Scientist: The site features a glutamate set between two prolines in a loop. The target is the biotin carboxyl carrier protein of bacterial acetyl-CoA carboxylase, and the binder is an antibody Fv, with heavy (HC) and light (LC) chains each numbered sequentially.

Target: MVGTFYSAPEPGADPYVKAGSRVAAGQVVCIIEAMKIMNEIEAEVAGLVREVCVENAQPVEFGQPLFRVDPHG

Starting design: VH: QVQLQESGPGLVKPSETLSLTCTVSGGSISNYFRSWVRQPPGKGLEWIGYILYAGLTYYNPSLKSRLTISVDMSKSQFSLTLSSATAADTAVYYCARGGTGSLRNVLYYWGQGTLVTVSS VL: DIVMTQSPLSLPVTPGEPASISCRSSQSLLGYGDYYYLAWYLQKPGQSPQLLIYLASNRASGVPDRFSGSGSGTDFTLKISRVEAEDVGVYYCMQNVRGPYTFGQGTRLEIK

Here is the predicted structure of the unmutated complex.
Amino acid sequence: MVGTFYSAPEPGADPYVKAGSRVAAGQVVCIIEAMKIMNEIEAEVAGLVREVCVENAQPVEFGQPLFRVDPHG
Amino acid sequence: QVQLQESGPGLVKPSETLSLTCTVSGGSISNYFRSWVRQPPGKGLEWIGYILYAGLTYYNPSLKSRLTISVDMSKSQFSLTLSSATAADTAVYYCARGGTGSLRNVLYYWGQGTLVTVSS
Amino acid sequence: DIVMTQSPLSLPVTPGEPASISCRSSQSLLGYGDYYYLAWYLQKPGQSPQLLIYLASNRASGVPDRFSGSGSGTDFTLKISRVEAEDVGVYYCMQNVRGPYTFGQGTRLEIK
Repeated sequence: MVGTFYSAPEPGADPYVKAGSRVAAGQVVCIIEAMKIMNEIEAEVAGLVREVCVENAQPVEFGQPLFRVDPHG
Repeated sequence: QVQLQESGPGLVKPSETLSLTCTVSGGSISNYFRSWVRQPPGKGLEWIGYILYAGLTYYNPSLKSRLTISVDMSKSQFSLTLSSATAADTAVYYCARGGTGSLRNVLYYWGQGTLVTVSS
Repeated sequence: DIVMTQSPLSLPVTPGEPASISCRSSQSLLGYGDYYYLAWYLQKPGQSPQLLIYLASNRASGVPDRFSGSGSGTDFTLKISRVEAEDVGVYYCMQNVRGPYTFGQGTRLEIK
């Protein structure tokens, strides 16, 4: 984990990012809730989001890809 | 420590645009909920909206048609504009910023507040 | 919109005695992580509001332990075990489970 992926900052809000979004390094792109801790996950590199690999509120595991980002896109 | 300060005109004429800026010092402005709240004199608090970064905003539906919240990262500022002001917009306006994690979307840091009066 | 209703709206208290404020929401405040997204703020006379409680029951940094929050679903309570003079002001509950965030009407706590 293992945790729960949240694509939006809160229920009912627009997602942080979607396919076609441009992100900056350090920008929050999702929340992973694990062990009652809400972890805001930041983009490591700037780029164009090609894919959001996980649906909102779904479990995720260690090493599972969350986003595909094109740093040259 | 993190400090927030509202600035802008204290008097706005009816039908004109109310405009305020919040300056954040002693901490980062990026990756936080940045919110506006208002309080008419002698009345309760009304939440206006937040911005996380450009393009990720949520506005109170009661104000949405007249409201813009924006951020300027280079100046460590975020701003509020409310077009077509009326007397009902007279209030003390507060800016606020969230914390991290479980505190991300509570109003953790508050500015001192600034009174804006909408009057002829 | 989620409507937040506080009671009482006015609360005169003798120093050293307990106080209790109720907050009810028109919808469940259950959100991410299965927490209840209910916060309490105190606005002392002439000051900006300050956060007291978040996620229904967690005290914010620097808040005395005489303040406690509880509740679940749609019913929440703020308790002050022994009221002090510095506790005077208006208490607001707020839901932050989803936008628009909404406040209760406020409870004015006064020393009688």

Colleague: That glutamate is the target's Glu10. All structures and binding effects here are computed, and none is measured.

Scientist: What do HC G101K, LC G33F and LC Y35F do together?

Colleague: The glycine backbones hydrogen-bond to the target, HC Gly101 to Glu40 and LC Gly33 to Tyr6, while LC Tyr35 touches Lys36 and bonds to its backbone. Predicted affinity decreases. The new lysine bonds to target Asn39, and the phenylalanines meet Glu33, Lys36 and Met38. However, the original hydrogen bonds vanish and LC Tyr32 loses some packing, so the added bulk may displace the loops.

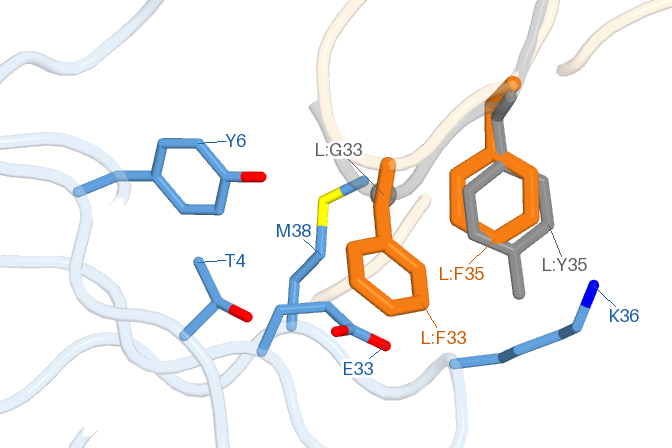
LC G33F and Y35F near target Tyr6, Glu33, Lys36 and Met38, with old side chains gray, new ones orange and the target blue. In every panel, a dashed line is a polar contact in that particular model; a bond that most other predictions lack is treated as absent in the text.

Scientist: And HC N105D?

Colleague: HC Asn105 hydrogen-bonds to target Glu10. Predicted binding is sharply reduced, and no reliable pose emerges. Aspartate probably replaces a hydrogen-bond donor with a charge that repels the glutamate.

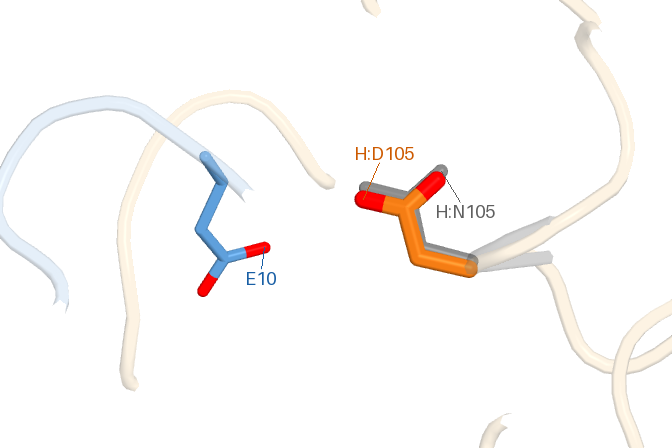
HC N105D, overlaid on the earlier pose, beside target Glu10.

Scientist: What about HC L52M, HC S102V and LC Y32I?

Colleague: HC Leu52 rests on target Pro9, and HC Ser102 grazes Met38. LC Tyr32 lies across Tyr6, Ala8 through Pro11, Ile31 and Met38, bonding to the Ala8 and Glu10 backbones. Predicted binding is essentially unchanged. The methionine reaches Tyr16 and Val28, the valine meets Met38, and the isoleucine keeps Tyr6, Glu10, Pro11 and Met38. New packing may offset lost hydrogen bonds.

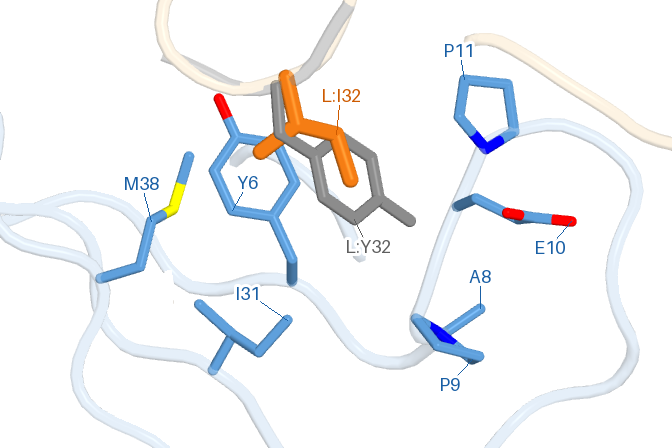
LC Y32I among target Tyr6, Ala8 through Pro11, Ile31 and Met38.

Scientist: How does LC V97I fare?

Colleague: LC Val97 only brushes target Glu10 and Pro11. Predicted affinity stays about level. Isoleucine is just as peripheral, so its extra carbon apparently adds little.

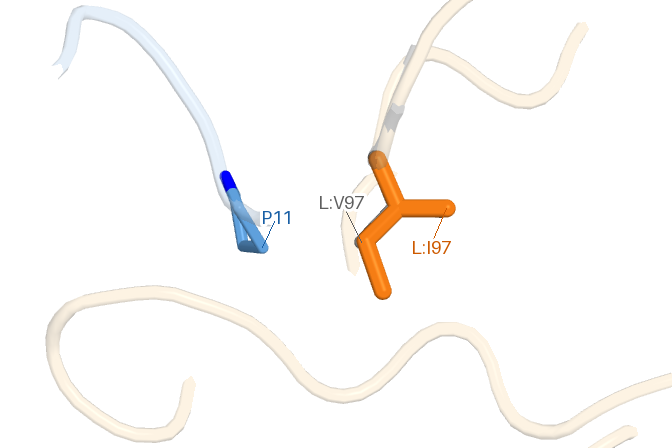
LC V97I near target Pro11.

Scientist: Suppose HC L52V is paired with LC Y35Q?

Colleague: Those swaps alter the leucine on target Pro9 and the tyrosine on Lys36. Predicted affinity decreases steeply, leaving the pose uncertain. Valine has less reach and glutamine has no ring, so either could weaken the packing.

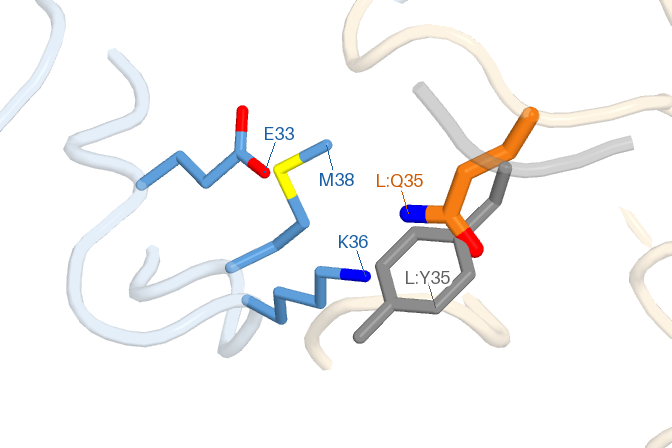
LC Y35Q near target Glu33, Lys36 and Met38.

Scientist: What happens with LC Y32S alone?

Colleague: This replaces the tyrosine spread over target Tyr6 and the Glu10 loop. Predicted binding is greatly reduced, with no dependable pose. Since the variant with isoleucine holds up, the likely need is nonpolar bulk, which serine lacks.

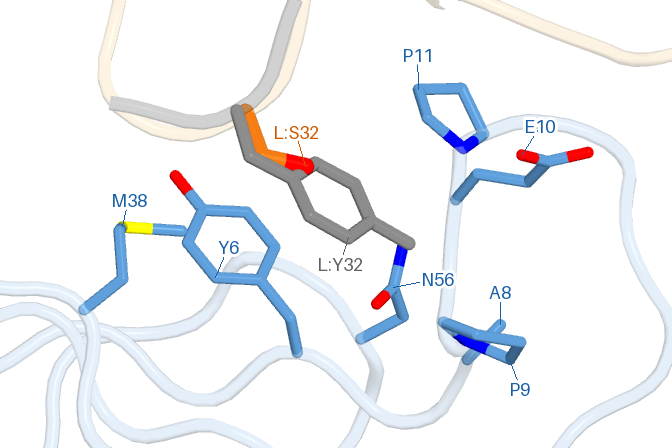
LC Y32S with target Tyr6, Ala8 through Pro11, Met38 and Asn56.

Scientist: And the combination of HC R104P, HC N105T and LC Y36N?

Colleague: HC Arg104 bonds to the target's Pro9 backbone and lies against Ile31 and Glu40. HC Asn105 bonds to Glu10, while LC Tyr36 has no lasting contact. A large decrease in affinity is predicted, and the placement is unresolved. Proline removes a long, positive side chain near an acid and constrains the loop, though any of the swaps could contribute.

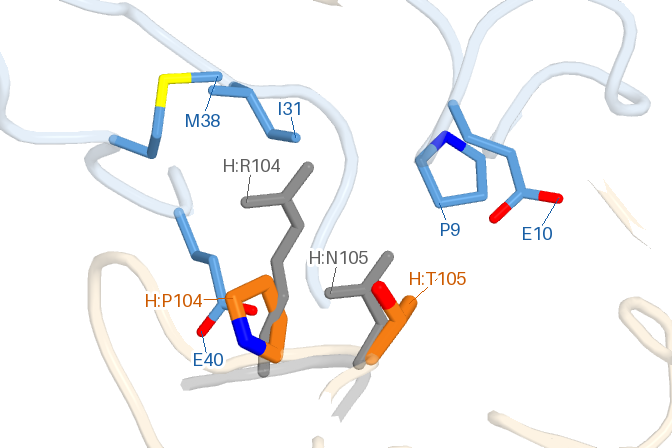
HC R104P and N105T near target Pro9, Glu10, Ile31, Met38 and Glu40.

Scientist: What comes of HC Y50F with LC Y32L?

Colleague: HC Tyr50 touches and hydrogen-bonds to target Glu10, and LC Tyr32 covers that same loop. Predicted binding is much reduced, without a trustworthy pose. Both hydroxyls are gone, but this pair cannot show which swap matters.

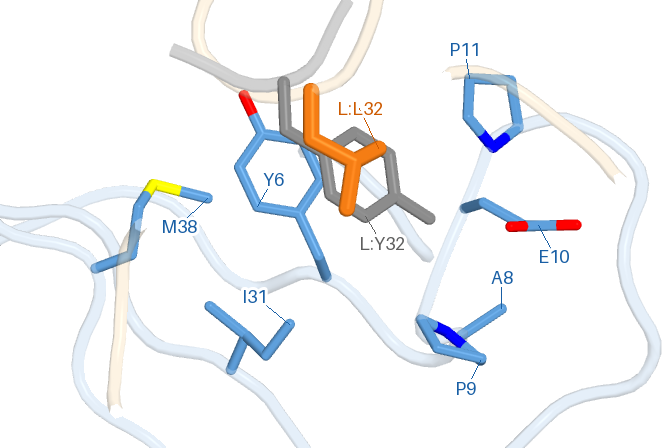
LC Y32L beside target Tyr6, Ala8 through Pro11, Ile31 and Met38.

Scientist: Then what about HC Y50F by itself?

Colleague: Only the hydroxyl that bonds to target Glu10 is removed. Predicted affinity again decreases sharply, and the pose is undefined. This swap could therefore account for the previous result. A bulky ring with no donor is probably a poor neighbour for a carboxylate.

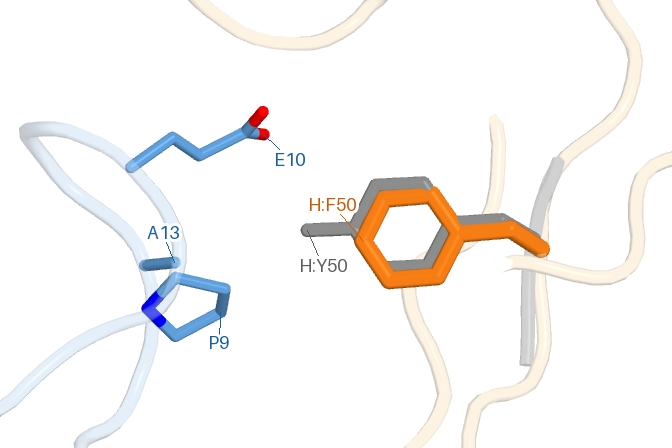
HC Y50F, overlaid on the earlier pose, near target Pro9, Glu10 and Ala13.

Scientist: How about LC Y101H?

Colleague: LC Tyr101 also touches and hydrogen-bonds to target Glu10. Predicted affinity increases, and this variant replaces the starting design as the current lead. Histidine keeps both interactions, while HC Arg104 slips off Ile31. The smaller polar ring may suit the glutamate, but the contacts do not explain the gain.

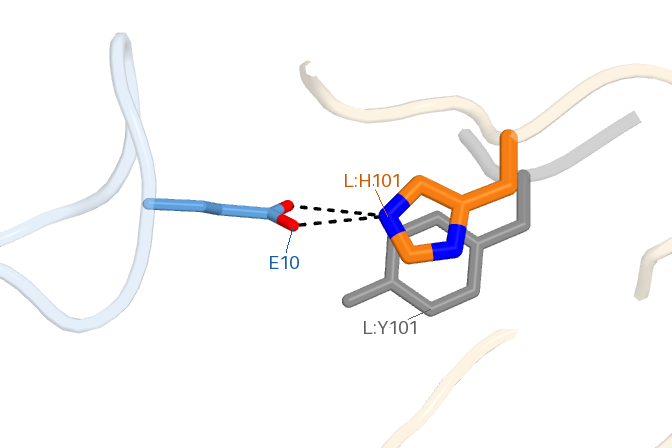
LC Y101H beside target Glu10.

Scientist: On that lead, what does HC F33Q do?

Colleague: HC Phe33 sits against target Pro9. Predicted binding is reduced. Glutamine finds no stable partner, and gains elsewhere, including HC Tyr58 against Glu10 and Ala13, do not compensate. Proline often stacks well on aromatic rings, which is probably what goes missing.

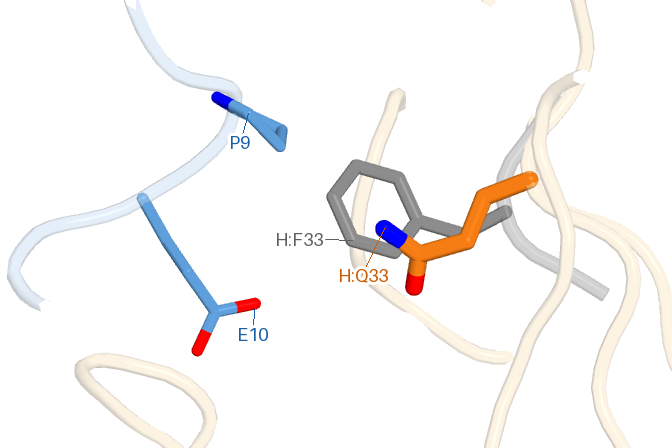
HC F33Q near target Pro9 and Glu10.

Scientist: And HC G55E?

Colleague: HC Gly55 has no persistent target contact. Predicted binding is effectively unchanged. The glutamate makes none either, so the position seems to lie outside the interface.

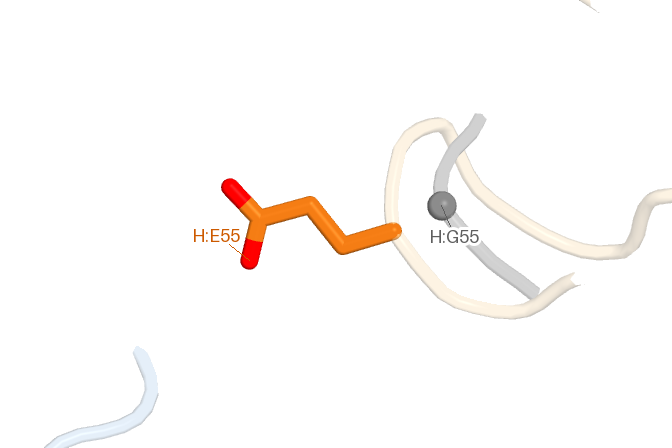
HC G55E, with no target residue near enough to draw.

Scientist: What if HC G55E comes with HC Y53R and HC S102Q?

Colleague: In the current lead, HC Tyr53 leans on target Gln27, while HC Gly55 and Ser102 make no consistent contact. Predicted binding is improved, and all three swaps carry forward. The arginine bonds to the Tyr16 and Val28 backbones and lies along Tyr16 and Gln27. The glutamine bonds to the Lys36 backbone, and HC Glu55 remains unengaged. Long donors reaching the target's backbone plausibly explain the gain, though neither is tested alone.

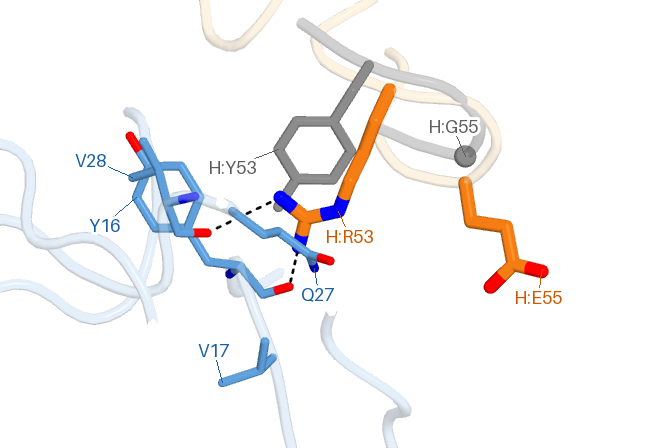
HC Y53R and G55E with target Tyr16, Val17, Gln27 and Val28.

Scientist: What follows from HC Y50N together with LC H101Y?

Colleague: Both old residues touch and hydrogen-bond to target Glu10. Predicted affinity hardly moves, so the current lead stays. The restored LC tyrosine keeps those interactions, but the asparagine does not engage the target. HC Leu52, Tyr58 and Gln102 gain packing as other contacts lapse. The bond from HC Tyr50 is thus dispensable here, perhaps because a small polar replacement leaves room for water where phenylalanine would not.

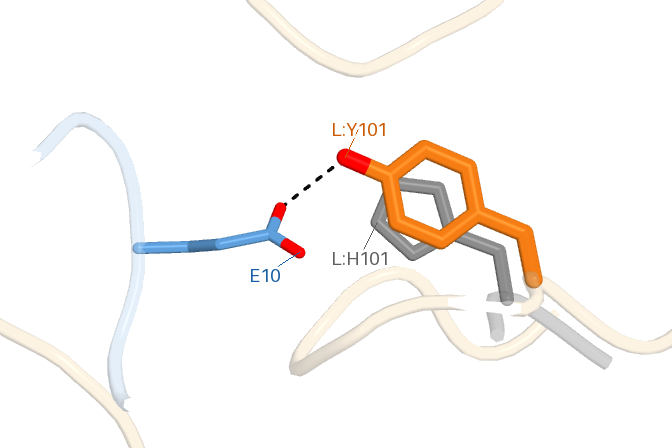
LC H101Y beside target Glu10.

Scientist: And LC Y32F with LC Y35F?

Colleague: In the current lead, LC Tyr32 contacts target Tyr6, Ala8, Glu10, Pro11 and Ile31, with bonds to the Ala8 and Glu10 backbones. LC Tyr35 rests on Lys36 and Met38. Predicted affinity increases, and both swaps are kept. LC Phe32 covers Tyr6 and Pro9 through Pro11, LC Phe35 holds the same partners, and LC Gly33 gains a backbone bond to Lys36. The rings seem to matter more than their hydroxyls, although the credit is shared.

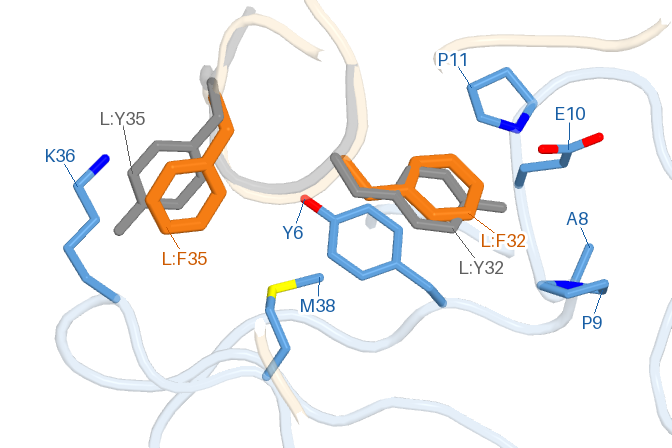
LC Y32F and Y35F against target Tyr6, Ala8 through Pro11, Lys36 and Met38.

Scientist: Which design is best overall?

Colleague: That last variant, carrying HC Y53R, G55E and S102Q with LC Y32F, Y35F and Y101H. Its predicted binding is greatly improved over the start, and its interface is modelled with confidence.

Final design: VH: QVQLQESGPGLVKPSETLSLTCTVSGGSISNYFRSWVRQPPGKGLEWIGYILRAELTYYNPSLKSRLTISVDMSKSQFSLTLSSATAADTAVYYCARGGTGQLRNVLYYWGQGTLVTVSS VL: DIVMTQSPLSLPVTPGEPASISCRSSQSLLGFGDFYYLAWYLQKPGQSPQLLIYLASNRASGVPDRFSGSGSGTDFTLKISRVEAEDVGVYYCMQNVRGPHTFGQGTRLEIK

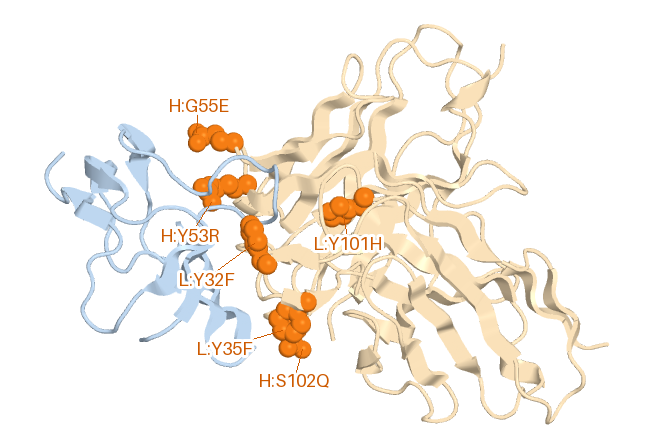
The final complex, with the target pale blue, the binder pale orange and side chains that differ from the start as orange spheres.

Scientist: So what does this target want from a binder?

Colleague: The predictions favor hydrogen-bond donors around target Glu10, supplied by HC Tyr50, LC His101 and the LC Gly99 backbone. They favor nonpolar bulk beside it, with HC Phe33 on Pro9, LC Phe32 across Tyr6 and both prolines, and LC Phe35 on Lys36 and Met38. Long polar side chains at HC Arg53, Gln102 and Arg104 suit the target's exposed backbone.

They disfavor aspartate at HC 105 and phenylalanine at HC 50, both near Glu10, and the small or polar replacements serine at LC 32 and glutamine at HC 33. On weaker evidence from combined swaps, they also argue against enlarging HC Gly101 and LC Gly33, or putting proline at HC 104.